Target, an archaeal exosome subunit or one domain of it: MKVGTRVEIRVFLKEDDDISEVKKGLARLLPFDIETEKIGLEEQAAEGFNRKKITIFKVVLAKDRHINSFIRKLFARFTARQKEMIHGQLESRIDEGMNFFLRLDKESLIKENSLQVTDEGNCYHITLRVAAYPRTKNAAKKVIQALLASS

Starting minibinder, 64 residues: MKIKFAKDIKDKKIRKRVEEALAEFIEEQKAKGFSAEVIIDMFVEETGLYYSDIRDLYKEIVER

In silico complex, binder last:
């Protein structure tokens, strides 16, 4: 069954972040080599508070095989306790546009290859456009609930 | 500008200060072409506040 139509993975790099370490964390989230799959690593410059330079990395998964592989592997890595926590938070993690949101602690992933769900910054931002019919938040919630139960 | 806030924005004075800062940030970053999603994420990254709080506050600001 199709779970989503698009995945965006975004991470912010501050001036003191090690680019190679942040890319390592990104690679740990992906079940494939983006270069081999011809998926771009988009880079955009931004300015934060006090004119601090921020670099934004973005990876977009648009093909079903990439989306399905990513979602299956990611959800298989969560513990039963983490899945229960996400399930209890679905109202706040799904918007009216059927986007599902996760944020994964950057340091935990980079230093320990550990998935730690967070509601704070310093994280990898994951957005999944849920494939649901009818196109409603409730239908999207049911898709994610089924995903959590089967992973 | 340097912005420091208490993480728990249930206090109405603190919440109002966060709202004012976020409103200004939205104006500045929209002028630079950033989307709502990116603006929220940047504000969270810069302030350390909770994403759910900032997302809700963003909606309140743009819907008024």
């Amino acid at each position: 069954m199709k779970v989503g139509t698009r995945v965006e993975i975004r991470v912010f790099l501050k001036e003191d972040d090690d680019i190679s370490e942040v890319k390592k964390g990104l690679a740990r989230l992906l079940p494939f080599d983006i270069e081999t799959e011809k998926i771009g690593l988009e880079e955009q410059a931004a300015e934060g508070f006090n004119r601090k330079k921020i670099t934004i990395f973005k990876v977009v998964l648009a093909k079903d095989r990439h989306i399905n592989s990513f979602i299956r592997k990611l959800f298989a890595r969560f513990t039963a306790r983490q899945k229960e926590m996400i399930h209890g938070q679905l109202e706040s993690r799904i918007d009216e546009g059927m986007n599902f949101f996760l944020r994964l602690d950057k340091e935990s992933l980079i230093k320990e290859n550990s998935l730690q769900v967070t509601d704070e910054g310093n994280c990898y931002h994951i957005t999944l456009r849920v494939a649901a019919y009818p196109r409603t938040k409730n239908a999207a919630k049911k898709v994610i609930q089924a995903l959590l139960a089967s992973s | 500008m340097k912005i420091k806030f208490a993480k728990d924005i249930k206090d109405k004075k603190i919440r109002k200060r966060v709202e004012e800062a976020l409103a200004e940030f939205i104006e500045e970053q929209k002028a630079k072409g950033f989307s709502a999603e990116v603006i929220i994420d940047m504000f969270v990254e810069e302030t350390g506040l909770y994403y759910s709080d900032i997302r809700d506050l963003y909606k309140e600001i743009v819907e008024r």

The site spans several target strands, bearing Arg10, Phe12, Arg103 and His125, and the target loops around Phe49 and Asp119. The binder lays its second helix across the strands, with its first and third helices reaching to either side.

All structures here are modelled, and every verdict on binding is a prediction drawn from them, with nothing measured. Each mutant is built on the incumbent, the best design so far, and its mutations are kept only if it takes over. Residues belong to the binder unless marked as the target's.

## Mutant 1

Would lysine 2 to arginine with glutamate 45 to lysine make a stronger or a weaker candidate?

Result: Neither; predicted binding is about the same, and the incumbent stays. Position 2 makes no steady contact either way. On helix 2, Lys45 still meets target Phe12 and Asn122 but loses hydrogen bonds to target Cys123 and His125. The contacts do not explain why this is tolerated.

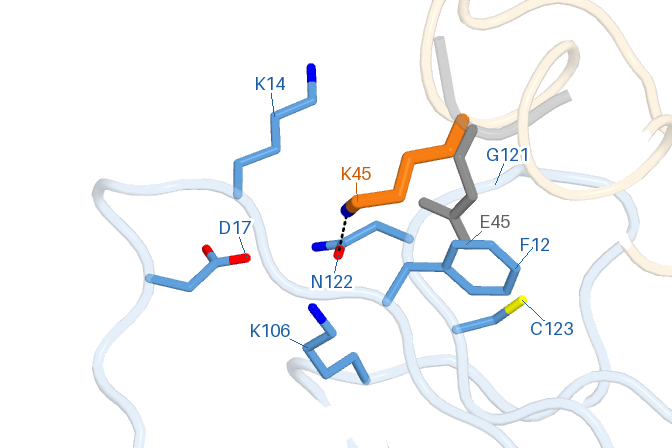
Glutamate 45 to lysine, with the old side chain gray, the new one orange, and target residues including Phe12, Lys14 and Asn122 blue. The close-ups each come from a single predicted structure, whose polar contacts are dashed; some don't hold up in repeat predictions, and the text doesn't count them.

## Mutant 2

What does phenylalanine 43 to serine do to target engagement?

Result: Engagement is predicted to strengthen, making this the incumbent. The helix 2 position gives up its contact with target Phe49, while Phe25 gains one with target Gly48. The neighbouring helix may settle better, though that is an inference.

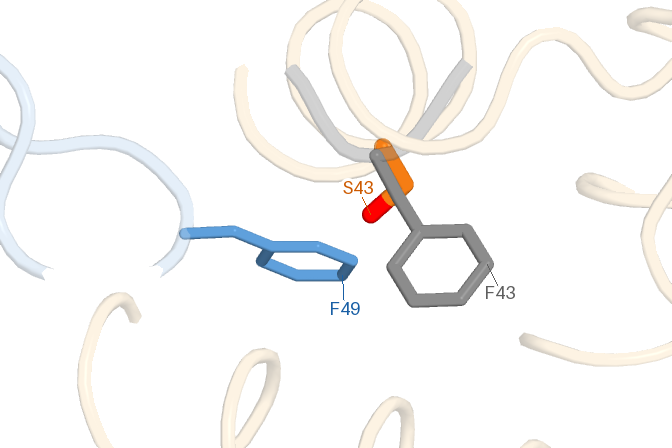
Phenylalanine 43 to serine, beside target Phe49.

## Mutant 3

With phenylalanine 25 to methionine and valine 44 to alanine, is the binder stronger or weaker than the incumbent?

Result: Far weaker, by prediction. Phe25 on helix 1 had rested against target Gly48 and Phe49, and Val44 on helix 2 against target Glu120. The mutant cannot be placed reliably, so its contacts are unknown.

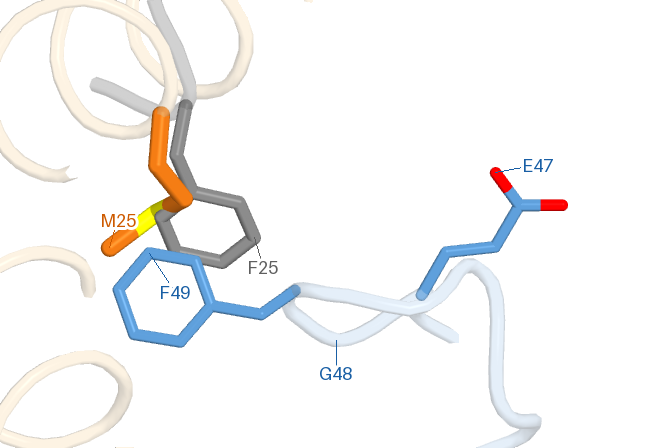
Phenylalanine 25 to methionine, with target Glu47, Gly48 and Phe49.

## Mutant 4

Would phenylalanine 25 to methionine with phenylalanine 34 to isoleucine be a stronger or a weaker candidate?

Result: Weaker, the prediction suggests. Met25 reaches target Phe49 but no longer target Gly48. In the loop after helix 1, Phe34 had covered target Gln44 and Ala46, whereas Ile34 only grazes the former. Either lost ring could be responsible.

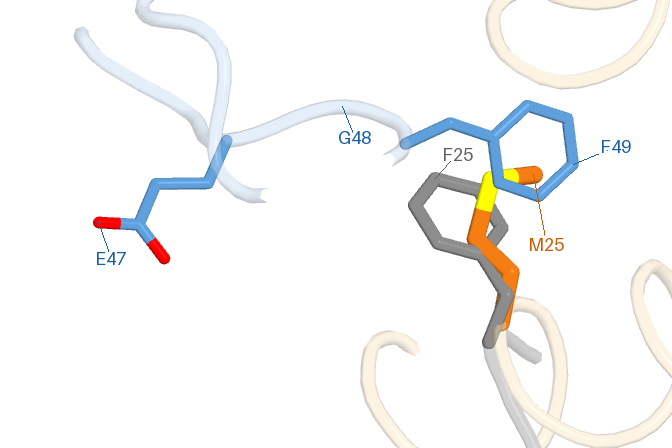
Phenylalanine 25 to methionine, near target Gly48 and Phe49.

## Mutant 5

How does glutamate 46 to aspartate affect engagement?

Result: Weaker engagement is expected. This helix 2 residue keeps its hydrogen bond to the backbone of target Phe49 but, one carbon shorter, loses target Ile54. Val38 also leaves target Arg10. In this setting, shortening seems to cost packing without compensation.

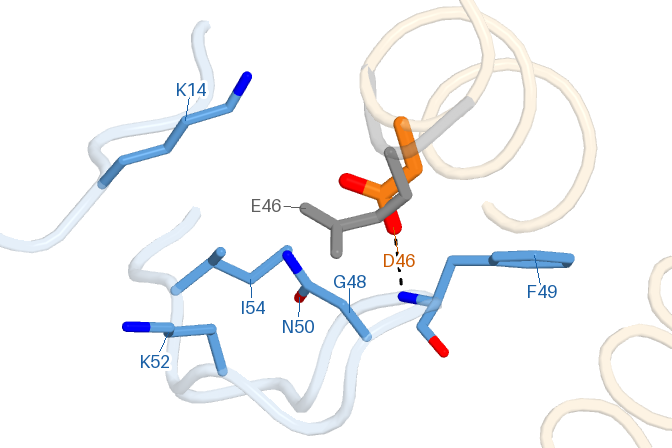
Glutamate 46 to aspartate, with target Gly48, Phe49 and Ile54.

## Mutant 6

Which describes phenylalanine 34 to leucine: a stronger binder than the incumbent, or a weaker one?

Result: A weaker one, as modelled. Leu34 loses target Ala46 and scarcely reaches target Gln44. Hydrophobicity alone appears insufficient here; the breadth of the phenyl ring probably matters.

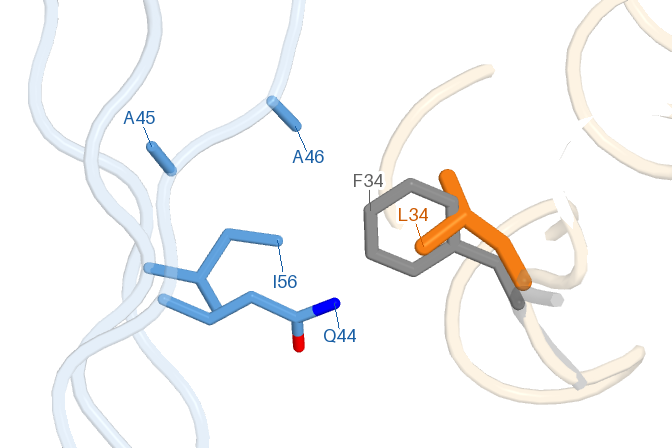
Phenylalanine 34 to leucine, with target Gln44, Ala46 and Ile56.

## Mutant 7

Would leucine 22 to aspartate make a stronger or a weaker candidate?

Result: Weaker, by prediction. Leu22 on helix 1 had no lasting target contact, and Asp22 merely brushes target Phe49. Elsewhere, Glu37 loses packing against target Arg10 and Thr127. Aspartate is a poor helix former, so the cost may be indirect.

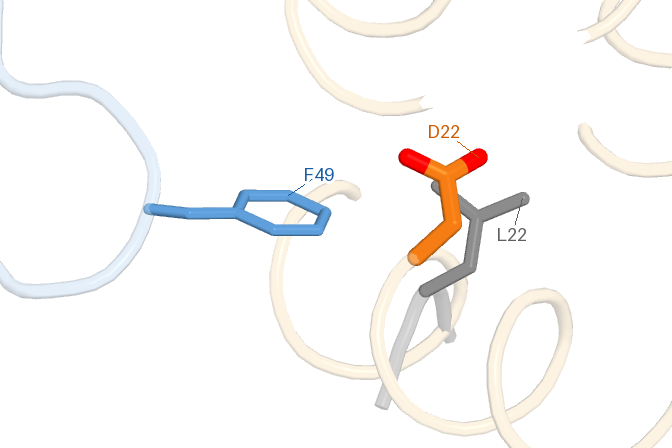
Leucine 22 to aspartate, near target Phe49.

## Mutant 8

What follows for engagement from leucine 22 to methionine with threonine 47 to valine?

Result: Computed engagement weakens. Met22 only skims target Phe49, and Val47 on helix 2 lies against that ring as threonine did. Glu46 loses target Ile54, but these modest changes offer no clear explanation.

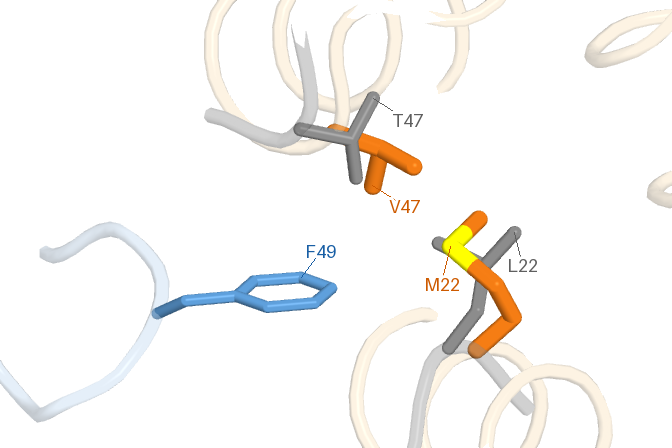
Threonine 47 to valine and leucine 22 to methionine, around target Phe49.

## Mutant 9

Does aspartate 41 to asparagine with glutamate 45 to aspartate give a stronger or a weaker binder?

Result: A stronger one is predicted, and both mutations join Ser43 in the incumbent. On helix 2, Asn41 stays against target Phe12 and His125 but gives up a hydrogen bond to the latter and a salt bridge to target Arg10. Asp45 retains only its bond to the backbone of target Asn122. Meanwhile Val38 gains target Phe12, and Glu46 pairs with target Lys52. These gains may outweigh the losses, though neither mutation can be credited alone.

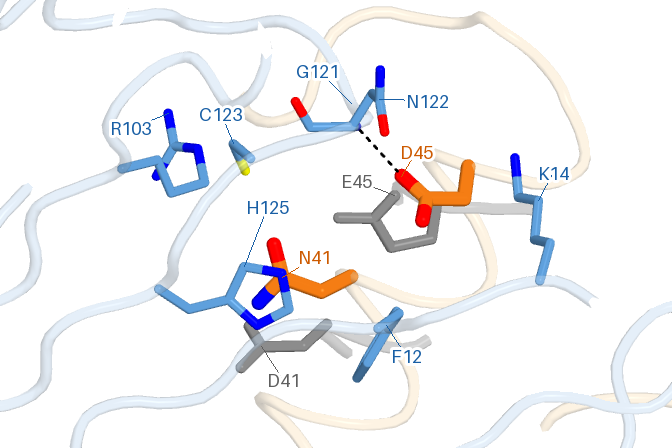
Glutamate 45 to aspartate and aspartate 41 to asparagine, with target Phe12, Asn122 and His125.

## Mutant 10

Would lysine 32 to proline with glutamate 46 to aspartate be a stronger or a weaker candidate?

Result: Much weaker, as computed. Position 32 loses its salt bridge to target Glu47, and position 46 its bridge to target Lys52. Proline may also distort helix 1, where Gln29 loses its hydrogen bond to the target despite new contacts nearby.

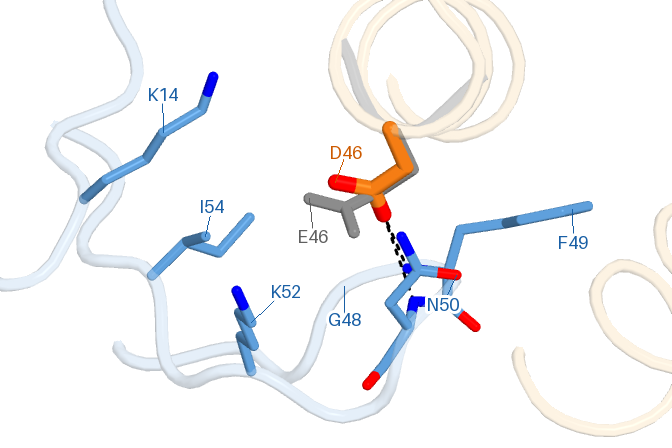
Glutamate 46 to aspartate, with target Gly48, Phe49 and Lys52.

## Mutant 11

What does arginine 55 to glutamate do to engagement?

Result: Predicted engagement falls sharply. Arg55 on helix 3 donates a hydrogen bond to the backbone of target Ser92. Glutamate, shorter and oppositely charged, cannot replace that donor and finds no steady partner.

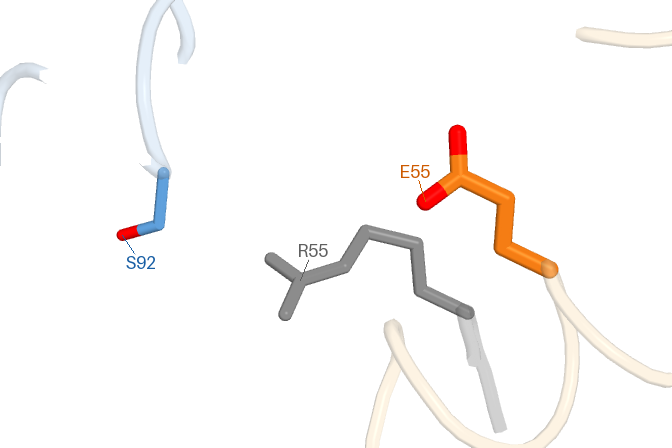
Arginine 55 to glutamate, beside target Ser92.

## Mutant 12

With valine 44 to phenylalanine and arginine 55 to alanine, is the binder stronger or weaker?

Result: Far weaker, by prediction. Val44 hardly touched the target, while Phe44 lies against target Arg103, Asp119, Glu120 and His125. Ala55, however, loses the bond to target Ser92. That loss plausibly dominates, but the ring's own effect is not isolated.

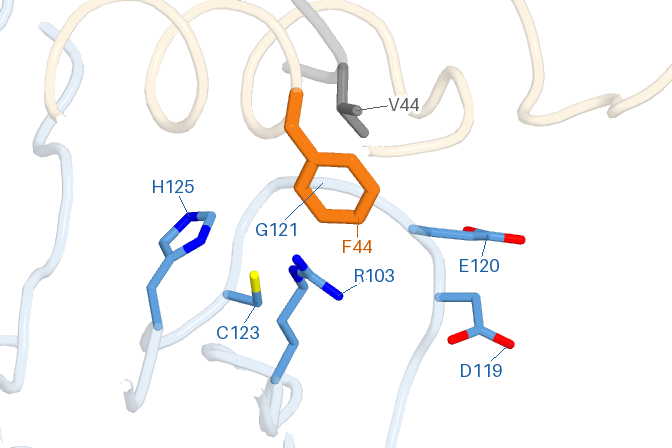
Valine 44 to phenylalanine, with target Arg103, Asp119, Glu120 and His125.

## Mutant 13

Would tyrosine 50 to phenylalanine with tyrosine 51 to tryptophan make a stronger or a weaker candidate?

Result: Much weaker, as modelled. Both tyrosines, where a loop enters helix 3, had leaned on target Asp119. Neither replacement packs there, although Trp51 keeps the backbone hydrogen bond and reaches target Phe101. Ser52 also loses its bonds to target Asp119, suggesting a loosened hold on that loop.

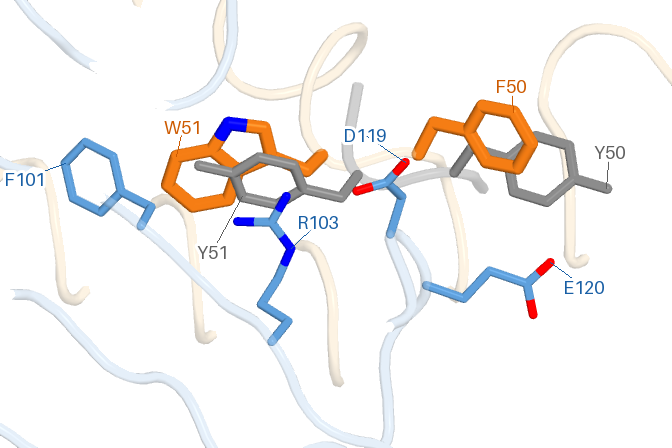
Tyrosine 51 to tryptophan and tyrosine 50 to phenylalanine, with target Phe101, Arg103, Asp119 and Glu120.

## Mutant 14

How does glutamate 46 to leucine affect engagement?

Result: Far weaker engagement is expected, and no trustworthy bound arrangement emerges. Leucine's side chain can form neither the hydrogen bond to the backbone of target Phe49 nor the salt bridge to target Lys52, so this spot probably needs a polar group.

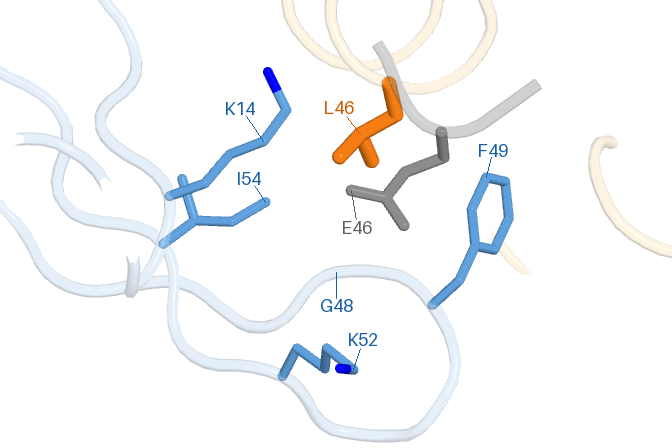
Glutamate 46 to leucine, with target Phe49, Lys52 and Ile54.

## Mutant 15

Which describes arginine 55 to leucine: a stronger binder, or a weaker one?

Result: A much weaker one, by prediction. Leu55 trades the bond to target Ser92 for a glancing touch on target Asp95. Since a neutral replacement also fares badly, losing arginine seems the likelier problem than gaining negative charge.

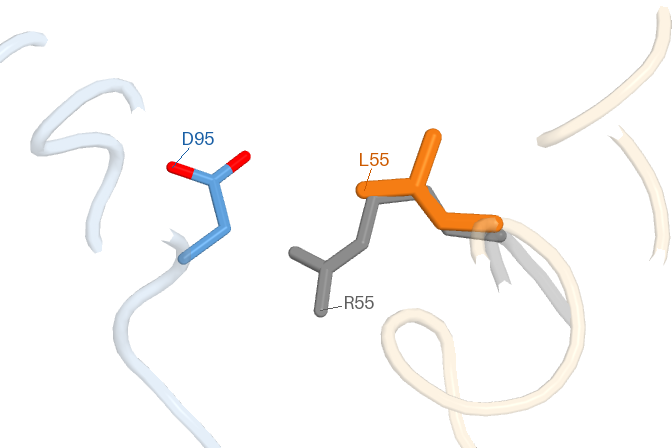
Arginine 55 to leucine near target Asp95, with the old binder laid onto the new pose.

## Mutant 16

Would serine 43 to phenylalanine with glutamate 46 to aspartate be a stronger or a weaker candidate?

Result: Stronger, the prediction suggests, and it becomes the incumbent. The restored Phe43 meets target Phe49, as do Ile3 and Ala21. Asp46 loses target Lys52 but adds hydrogen bonds to the backbone and side chain of target Asn50, while Lys7 pairs with target Glu120. Phe43 and Asp46 were each disfavored earlier, so their value apparently depends on each other or on Asn41 and Asp45.

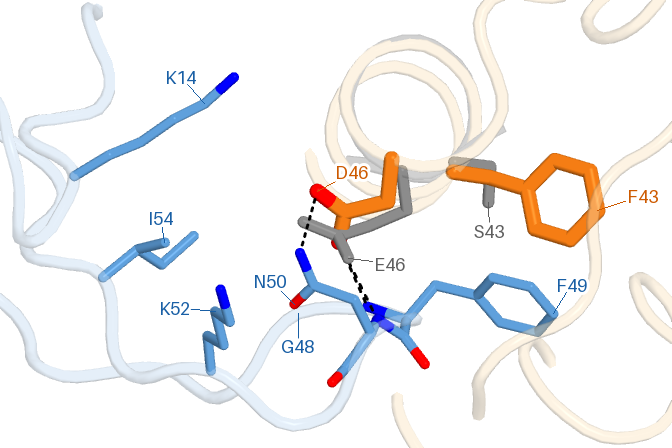
Glutamate 46 to aspartate and serine 43 to phenylalanine, with target Phe49, Asn50 and Lys52.

## Mutant 17

What follows for engagement from phenylalanine 25 to valine?

Result: Computed engagement drops steeply. Val25 keeps target Phe49 but loses target Gly48, as methionine did. Ala21 and Asp46 also lose contacts with that target loop, so the large ring may help seat the whole patch.

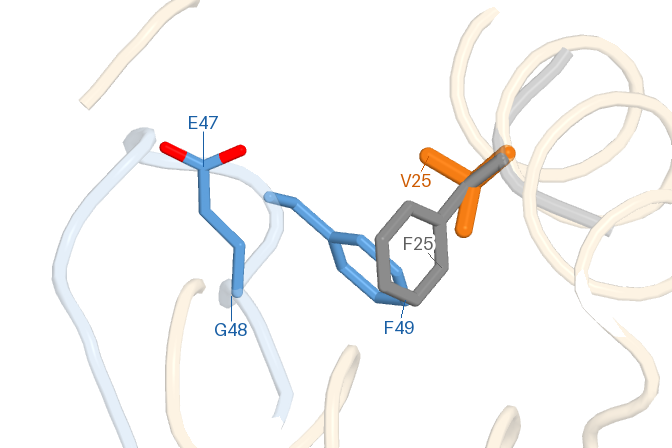
Phenylalanine 25 to valine, with target Glu47, Gly48 and Phe49.

## Mutant 18

Does phenylalanine 34 to glutamine with aspartate 45 to serine give a stronger or a weaker binder?

Result: A far weaker one is predicted, with no dependable placement. Phe34 had covered target Gln44, Ala46 and Ile56, while Asp45 held target Lys14 by a salt bridge and target Asn122 by a hydrogen bond. Either substitution could matter.

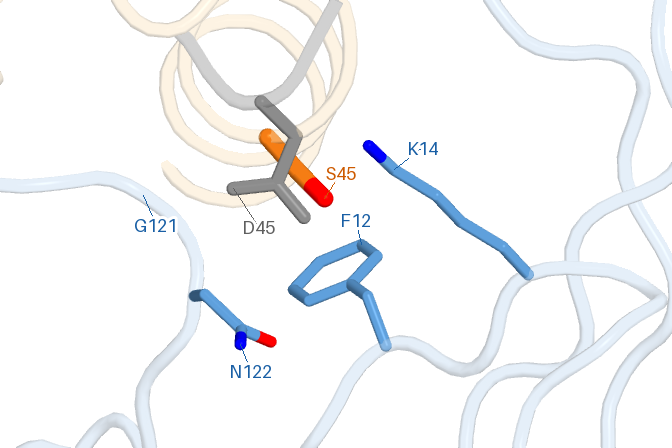
Aspartate 45 to serine, with target Phe12, Lys14 and Asn122.

## Mutant 19

Would phenylalanine 34 to tyrosine with asparagine 41 to phenylalanine make a stronger or a weaker candidate?

Result: Much weaker, as modelled. Tyr34 retains only target Ala46, and Phe41 gains target Arg10 but forfeits a hydrogen bond to target Arg103. The binder shifts, and Gln29 and Asp46 lose hydrogen bonds, perhaps because the added bulk fits poorly.

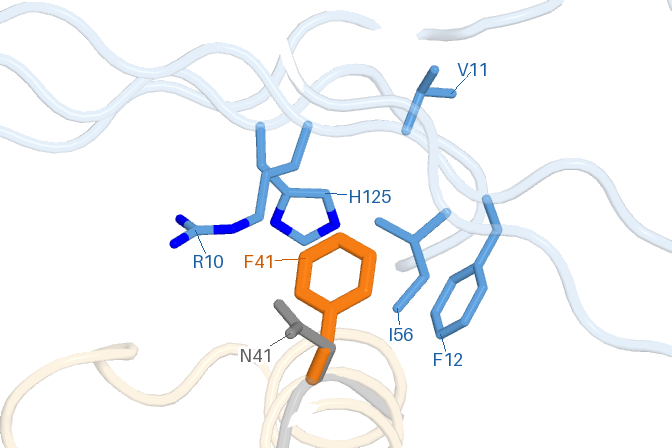
Asparagine 41 to phenylalanine near target Arg10, Phe12 and His125, with the old binder laid onto the new pose.

## The design and its lessons

The best design is mutant 16: MKIKFAKDIKDKKIRKRVEEALAEFIEEQKAKGFSAEVIINMFVDDTGLYYSDIRDLYKEIVER

It is predicted to bind far better than the start, with a confidently modelled interface. It carries aspartate 41 to asparagine, glutamate 45 to aspartate and glutamate 46 to aspartate; position 43 is phenylalanine again.

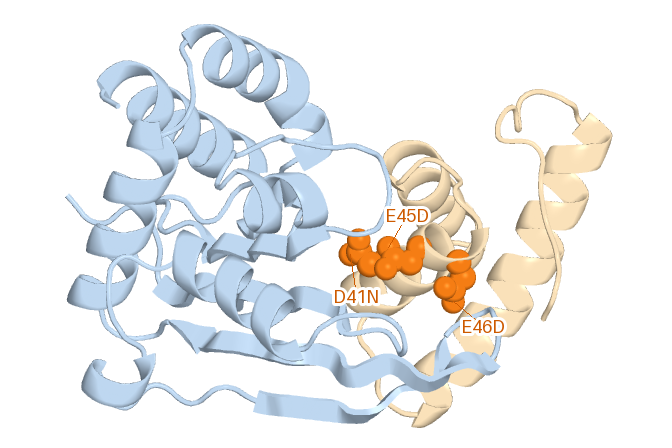
The final complex, with the target pale blue, the binder pale orange, and side chains that differ from the start as orange spheres.

The predictions favor phenylalanine at binder position 25, against target Gly48 and Phe49, and at 34, over target Gln44, Ala46 and Ile56. Along helix 2 they favor short polar side chains in combination: Asn41 by target Arg103 and His125, Asp45 by target Lys14 and Asn122, and Asp46, accompanied by Phe43, at target Phe49 and Asn50. On the other flank, they favor Tyr50, Tyr51 and Ser52 around target Asp119, and arginine at 55 to reach the backbone of target Ser92.

They argue against shrinking the rings at 25 and 34, replacing Leu22 or Arg55, and making position 46 hydrophobic. Proline in helix 1 and bulk at 41 are also suspect, though each appears only alongside another mutation.